# Shaping a minibinder against an ABM domain-containing protein

Target, an ABM domain-containing protein from an Actinomycetes bacterium (possibly one domain of it): MTYAYVQDVAAGWEAYERVAAALGEETPDGLIVHAAGPTGGGFRIVEVWESEASWERFREERLRPAVRAVAGDAPAQEPVFESLAVKHVIRA

Starting binder, 68 residues: SVSDYPLDVEGAREIAKEMRENPPSEEEIREALRYARELAKKVTTPEEKNEVFYFDLFLGYLLGKVQQ

The two are predicted to dock like this:
Amino acid sequence: MTYAYVQDVAAGWEAYERVAAALGEETPDGLIVHAAGPTGGGFRIVEVWESEASWERFREERLRPAVRAVAGDAPAQEPVFESLAVKHVIRA
Amino acid sequence: SVSDYPLDVEGAREIAKEMRENPPSEEEIREALRYARELAKKVTTPEEKNEVFYFDLFLGYLLGKVQQ
């Protein structure tokens, strides 16, 4: 089932950029949409995945190692998540 | 200090809060990493798994900082 979420991270945009650089340019298997940008409190990520399982694999196989490789300050607080029960996807 | 908290997602939240307020030693971070690994075996819902994942990431940030 398609999985979507919004995440707010209490860290500067530079922290996003360091992790993105460590992840590299290869599109993860199962990713449909990734959008991100700075907010007043940090930055926001919006993602749509073909399944929760594909997101979980990306988290463990690529995101965790990338974050561990990047030196930097931890986010000021836990990330705030809002998931979406996806009923319909339109792709360009 | 992790022994002061129950093994659940609320315990993980309280540990993270304490570590934000009082910078931990490397040993304290490694104790919390062991706690996170045990919690990961216990949690069953996607929401709980996600919270444990981000708790582990937070500990990784702290560990990386202390080791530099």
């Amino acid at each position: 089932m398609t999985y979507a979420y919004v995440q707010d991270v209490a860290a500067g945009w530079e922290a996003y950029e360091r992790v993105a650089a460590a992840l590299g340019e290869e599109t993860p298997d199962g990713l449909i949409v990734h959008a991100a940008g700075p907010t007043g409190g940090g930055f926001r990520i919006v993602e749509v995945w073909e399944s929760e399982a594909s997101w979980e694999r990306f988290r463990e196989e690529r995101l965790r190692p990338a974050v561990r490789a990047v030196a930097g300050d931890a986010p000021a607080q836990e990330p705030v998540f809002e998931s979406l029960a996806v009923k319909h996807v339109i792709r360009a | 200090s992790v022994s002061d908290y129950p093994l659940d997602v609320e315990g993980a939240r309280e540990i993270a809060k304490e570590m934000r307020e009082n910078p931990p030693s490397e040993e304290e971070i490694r104790e919390a990493l062991r706690y996170a690994r045990e919690l990961a075996k216990k949690v069953t819902t996607p929401e709980e798994k996600n919270e444990v994942f981000y708790f582990d990431l937070f500990l990784g940030y702290l560990l990386g900082k202390v080791q530099q």

The target site spans a helical stretch carrying Arg59, Leu63, Arg64 and Arg68, a loop from Ala71 to Pro79, and strand residues including Phe81. The binder meets it mainly through helix 3.

All structures and outcomes here are predictions, with no measurements behind them. Each trial mutates the parent, the best binder so far, which is replaced only when a variant beats it.

## The target's loop and helical stretch

Problem 1. True or false: Arg20→His + Leu57→Arg strengthens predicted binding.

Solution. False; it weakens. In the parent, Arg20 hydrogen-bonds to the target loop's backbone and pairs with target Glu78, while Leu57 rests against target Arg64 and Val67. The variant cannot be placed reliably. Histidine may lack the reach, and the new arginine may repel Arg64.

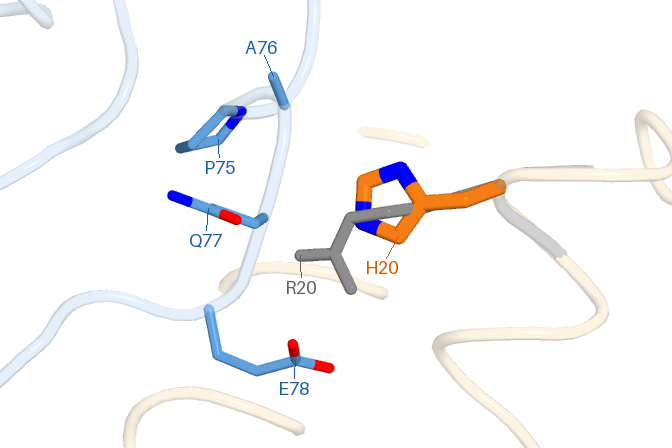
Arg20→His overlaid on the parent's pose near target Pro75 to Glu78, with the old side chain gray, the new orange and target residues blue. The close-ups each come from a single predicted structure, whose polar contacts are dashed; some don't hold up in repeat predictions, and the text doesn't count them.

Problem 2. State whether Phe53→Met + Gly60→Glu is favourable or unfavourable for predicted binding.

Solution. Favourable, and both carry forward. Binder Met53 retains packing against target Arg59, Leu63 and Arg64. Binder Glu60 forms a salt bridge with target Arg68, which glycine only grazed, and binder Leu57 now meets Arg68 too. These gains may outweigh some lost loop contacts, though neither mutation is tested alone.

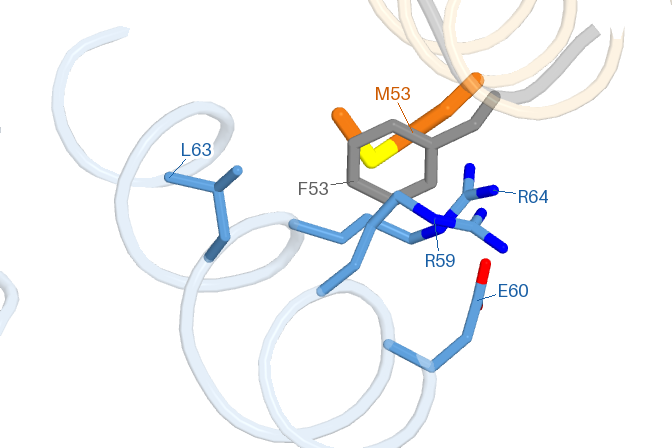
Phe53→Met beside target Arg59, Glu60, Leu63 and Arg64.

Problem 3. How does predicted binding shift, if at all, with Met53→Asp + Tyr61→Leu?

Solution. Sharply downward, leaving no dependable pose. Aspartate probably fits poorly against the greasy side-chain segments that methionine covers, despite the arginines nearby. Leucine may be too small to replace tyrosine against target Ala71, Gly72 and Ala74.

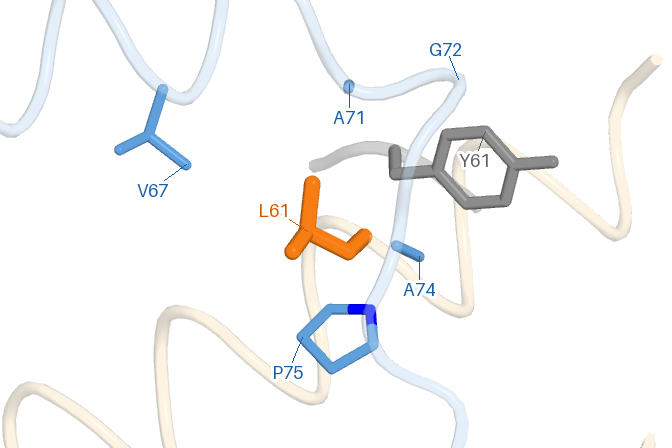
Tyr61→Leu beside target Val67, Ala71, Gly72, Ala74 and Pro75.

## Around target Phe81 and Arg64

Problem 4. Where does Glu47→Ala + Asp56→Glu stand relative to the parent?

Solution. Far ahead in predicted binding, so both are kept. Binder Ala47 gives up hydrogen bonds to target Ser83 but still touches Phe81, and binder Glu56 preserves the salt bridge to target Arg64. The contacts do not explain the gain. Removing a charge beside an aromatic ring, or lengthening the acid, might help.

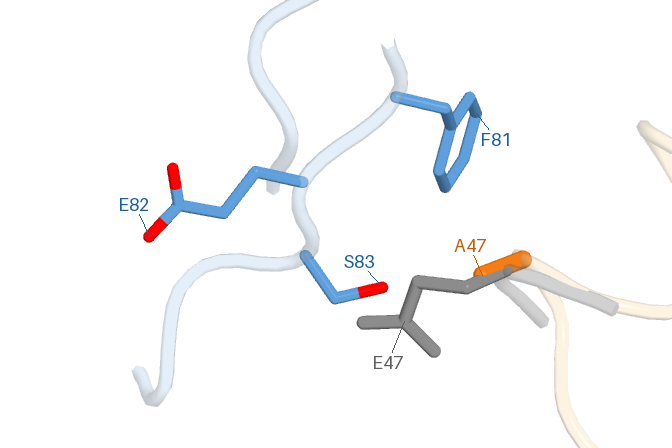
Glu47→Ala beside target Phe81, Glu82 and Ser83.

Problem 5. Suppose Met53→Lys + Glu56→Gln were present. Would this be a poorer binder?

Solution. Yes, a much poorer one by prediction, and its placement is uncertain. Lysine brings positive charge toward target Arg59 and Arg64, while glutamine removes the charge that paired with Arg64. Both plausibly disfavour this basic patch.

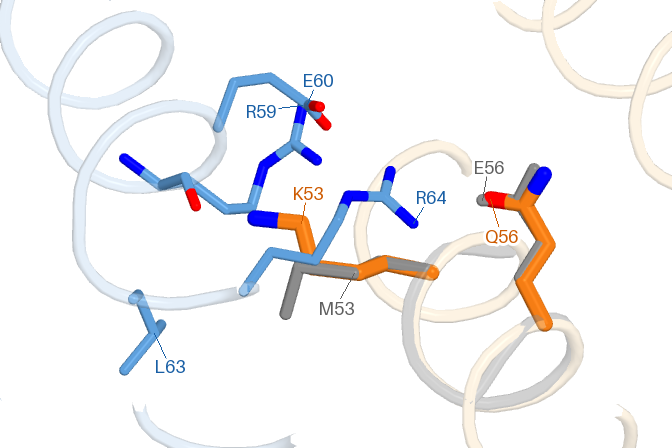
Met53→Lys + Glu56→Gln overlaid on the parent's pose near target Arg59, Leu63 and Arg64.

## From target Pro79 across to Trp55

Problem 6. Does Tyr54→Met + Phe58→Met help or hurt?

Solution. It hurts predicted binding badly, and no trustworthy complex emerges. The parent's Tyr54 lies against target Val67 and Pro79, while its Phe58 just brushes target Pro75. Aromatic rings pack well against proline, and flexible methionines may be poor substitutes.

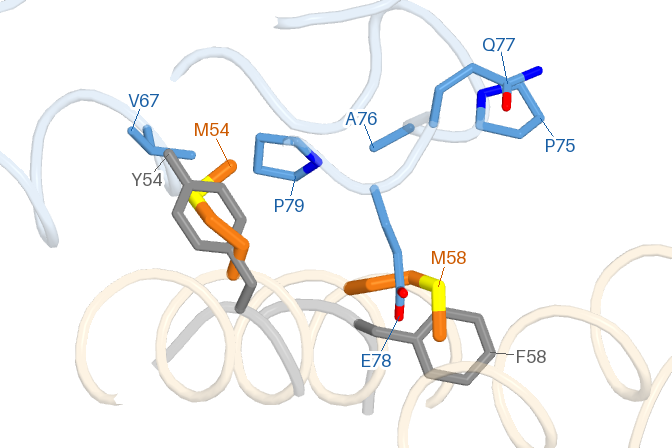
Tyr54→Met + Phe58→Met beside target Val67 and Pro75 to Pro79.

Problem 7. True or false: Thr45→Ser + Asn50→Asp strengthens predicted binding.

Solution. False; it becomes far weaker, with the pose unresolved. Binder Thr45 has no lasting target contact, whereas Asn50 sits against target Trp55 and Phe81. Burying a charge against those rings is the likelier problem, though serine may contribute.

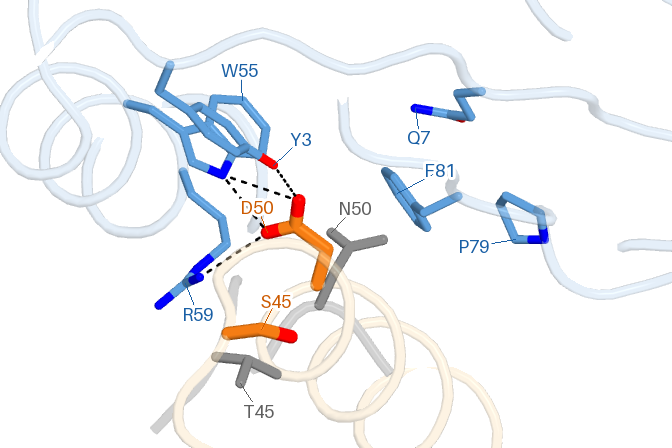
Thr45→Ser + Asn50→Asp with target Tyr3, Trp55 and Phe81.

Problem 8. State whether Lys49→Tyr + Tyr54→Met is favourable or unfavourable for predicted binding.

Solution. Strongly unfavourable, without a credible pose. The mutations remove both the charge that pairs with target Glu56 and the ring that meets target Pro79. Either loss could matter.

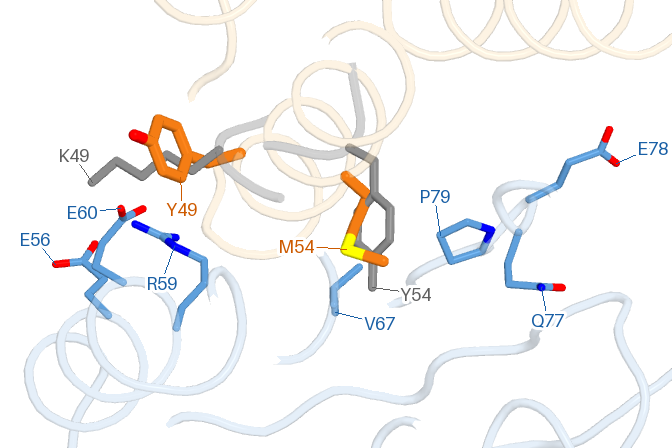
Lys49→Tyr + Tyr54→Met with target Glu56, Val67 and Pro79.

## Along the target loop

Problem 9. How does predicted binding shift, if at all, with Glu10→Asp + Tyr61→Trp?

Solution. Upward, and both join the parent. Binder Trp61 keeps the packing on target Asp73, Ala74 and Pro75 and adds a hydrogen bond to the Gly72 backbone. Binder Tyr54 also gains contact with target Gln77. Neither acid at binder position 10 steadily touches the target, so tryptophan, with its broad ring and NH donor, is the likelier but unproven cause.

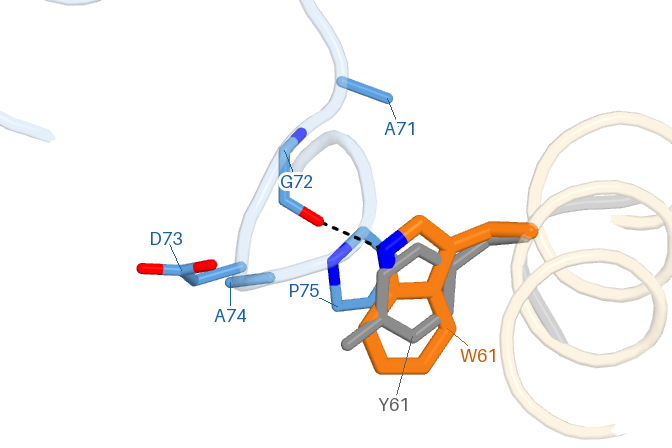
Tyr61→Trp beside target Ala71 to Pro75.

Problem 10. Where does Glu51→Tyr + Tyr54→Met stand relative to the parent?

Solution. Far behind in predicted binding. Binder Tyr51 replaces a like-charge approach to target Glu78 with a hydrogen bond. However, binder Met54 meets target Pro79 and Phe81 instead of lining Ala76 to Pro79. The pose moves, and binder Pro46 loses much of its packing, which may cost more than the new bonds return.

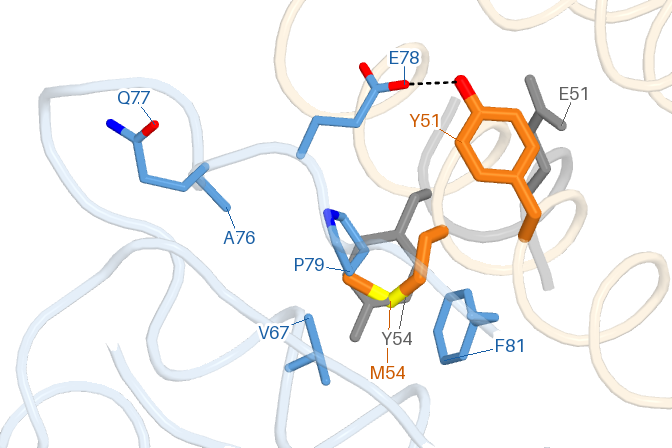
Glu51→Tyr + Tyr54→Met beside target Ala76 to Pro79 and Phe81.

## The ends of binder helix 3

Problem 11. Suppose Pro46→Gln + Met53→Trp were present. Would this be a poorer binder?

Solution. Yes, it is predicted to be far poorer, with no settled pose. The parent's Pro46 nestles among target Tyr3, Glu52, Trp55 and Phe81. Flexible, polar glutamine may fit badly there, and tryptophan may crowd methionine's site.

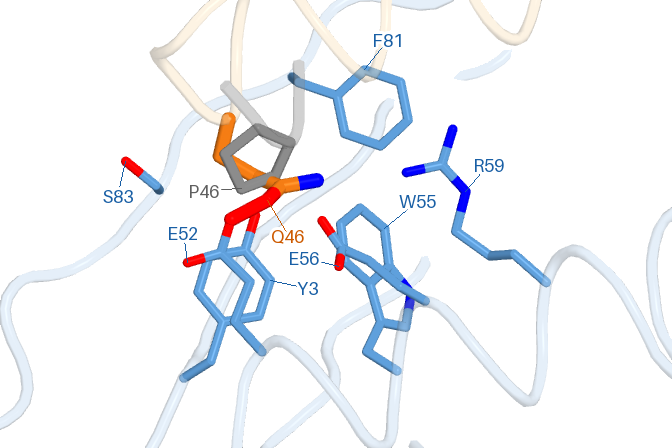
Pro46→Gln beside target Tyr3, Glu52, Trp55 and Phe81.

Problem 12. Does Ala47→Leu + Glu51→Pro help or hurt?

Solution. It hurts predicted binding. Leucine still touches target Phe81, proline only skims target Glu78, and binder Arg13 gains a salt bridge to that glutamate. These contacts leave the decline unexplained, but proline may strain the helix.

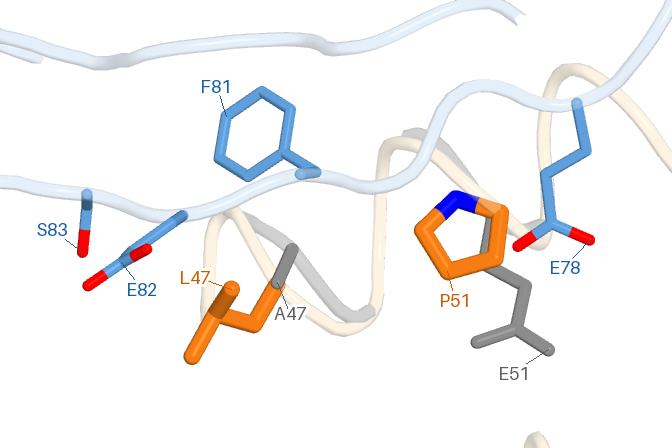
Ala47→Leu + Glu51→Pro beside target Glu78 and Phe81 to Ser83.

Problem 13. True or false: Trp61→Tyr + Leu63→Lys strengthens predicted binding.

Solution. False; it drops steeply. Tyrosine loses the hydrogen bond to target Gly72 and the packing on Asp73, and binder Tyr54 leaves target Gln77. Binder position 63 makes no steady contact either way, yet the drop exceeds trial 9's gain, so lysine may add a cost within the binder.

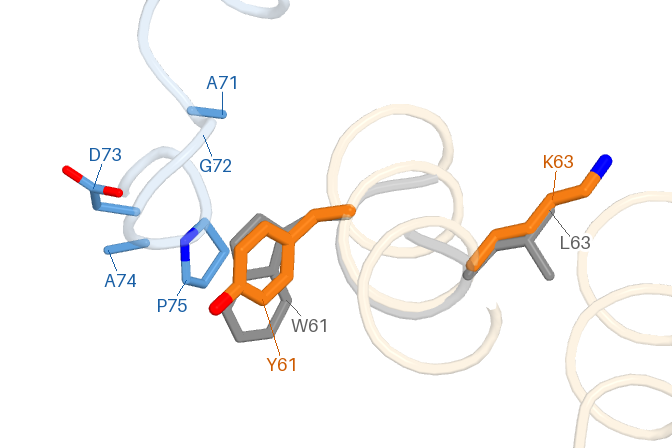
Trp61→Tyr + Leu63→Lys with target Ala71 to Pro75.

## The salt bridges and their neighbours

Problem 14. State whether Glu56→Ala + Phe58→Met is favourable or unfavourable for predicted binding.

Solution. Very unfavourable, and the binder's position is unclear. Alanine cannot form the salt bridge to target Arg64, and methionine replaces a ring that now rests on target Pro75. Their effects cannot be separated.

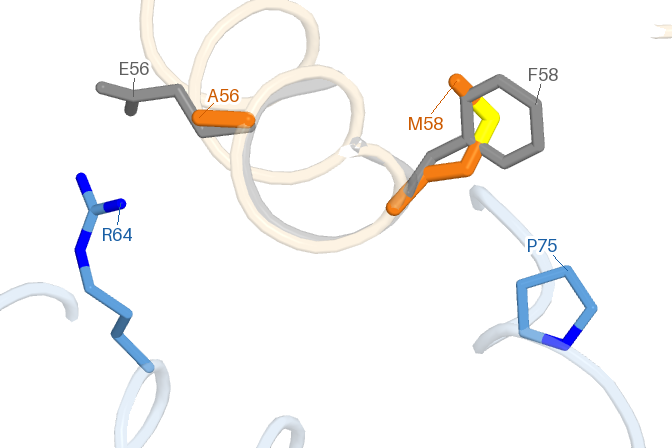
Glu56→Ala + Phe58→Met overlaid on the parent's pose near target Arg64 and Pro75.

Problem 15. How does predicted binding shift, if at all, with Ala47→Thr + Lys49→Arg?

Solution. Far downward. Threonine adds a hydrogen bond to target Tyr3, arginine keeps the salt bridge to target Glu56, and binder Arg20 regains loop contacts. Yet binder positions 46, 49 and 54 lose packing on target Phe81, Glu56 and Ala76, respectively. Close fit may matter more than extra polar bonds, though the contacts are inconclusive.

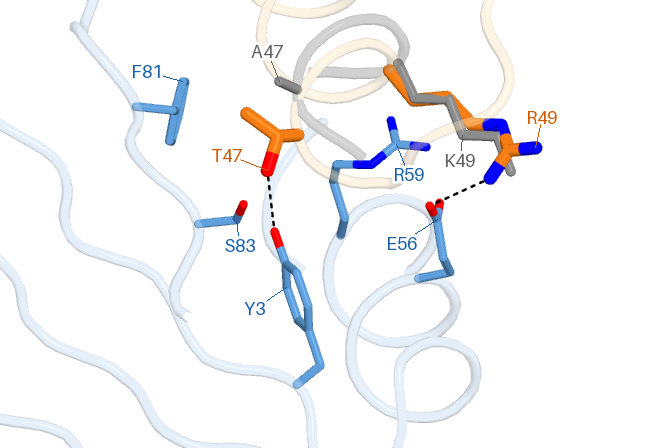
Ala47→Thr + Lys49→Arg beside target Tyr3, Glu56 and Phe81.

Problem 16. Where does Lys49→Glu + Tyr54→Pro stand relative to the parent?

Solution. Far behind in predicted binding, with no reliable arrangement. The reversed charge probably repels target Glu56, while proline removes the ring lining the target loop and may kink helix 3.

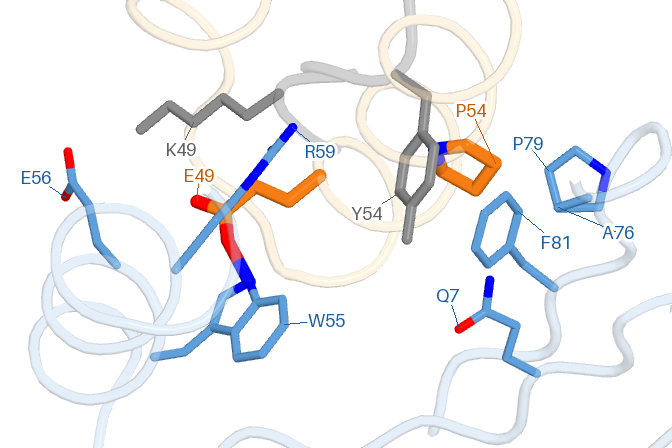
Lys49→Glu + Tyr54→Pro with target Glu56, Ala76 and Pro79.

Problem 17. Suppose Glu56→Ala + Phe58→Glu were present. Would this be a poorer binder?

Solution. Yes, far poorer as modelled, with the pose in doubt. Target Arg64 again loses its partner, and a charged glutamate probably suits target Pro75 less than a nonpolar ring does.

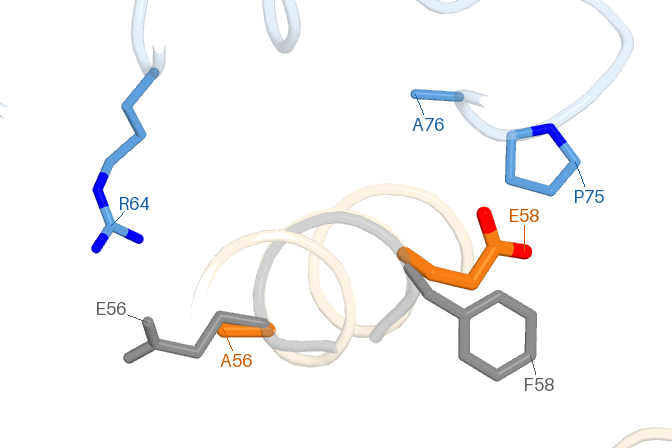
Glu56→Ala + Phe58→Glu overlaid on the parent's pose near target Arg64, Pro75 and Ala76.

## The whole interface

The best design comes from trial 9 and is predicted to bind far better than the start. It carries Glu10→Asp + Glu47→Ala + Phe53→Met + Asp56→Glu + Gly60→Glu + Tyr61→Trp.

Final sequence: SVSDYPLDVDGAREIAKEMRENPPSEEEIREALRYARELAKKVTTPAEKNEVMYFELFLEWLLGKVQQ

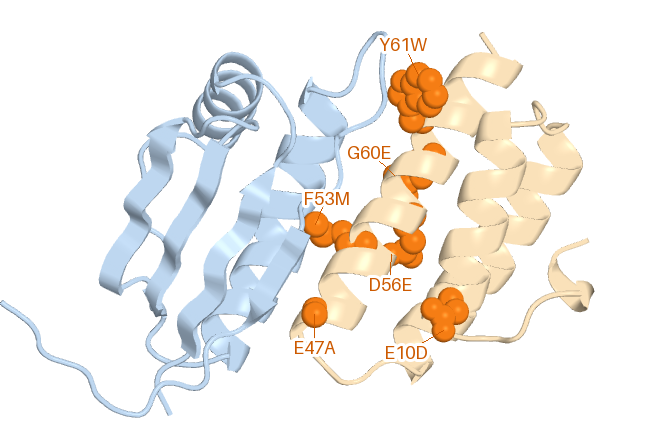
The final complex, with the target pale blue, the binder pale orange and side chains that differ from the start as orange spheres.

The predictions favour a binder whose helix 3 matches three surfaces. Around target Phe81, they favour compact, uncharged side chains: binder Pro46, Ala47 and Asn50. Along the target's helical stretch, they favour nonpolar Met53 and Leu57 flanked by complementary charges, with binder Lys49, Glu56 and Glu60 pairing with target Glu56, Arg64 and Arg68, respectively. Against the target loop, they favour the binder's aromatic Tyr54, Phe58 and Trp61, the last also donating a hydrogen bond to the backbone.

Because mutations come in pairs, each preference is an inference. Together, the predictions argue against positive charge facing the target's arginines, acids against its aromatic patch, proline in mid-helix, and giving up salt bridges or ring packing, even when new hydrogen bonds appear.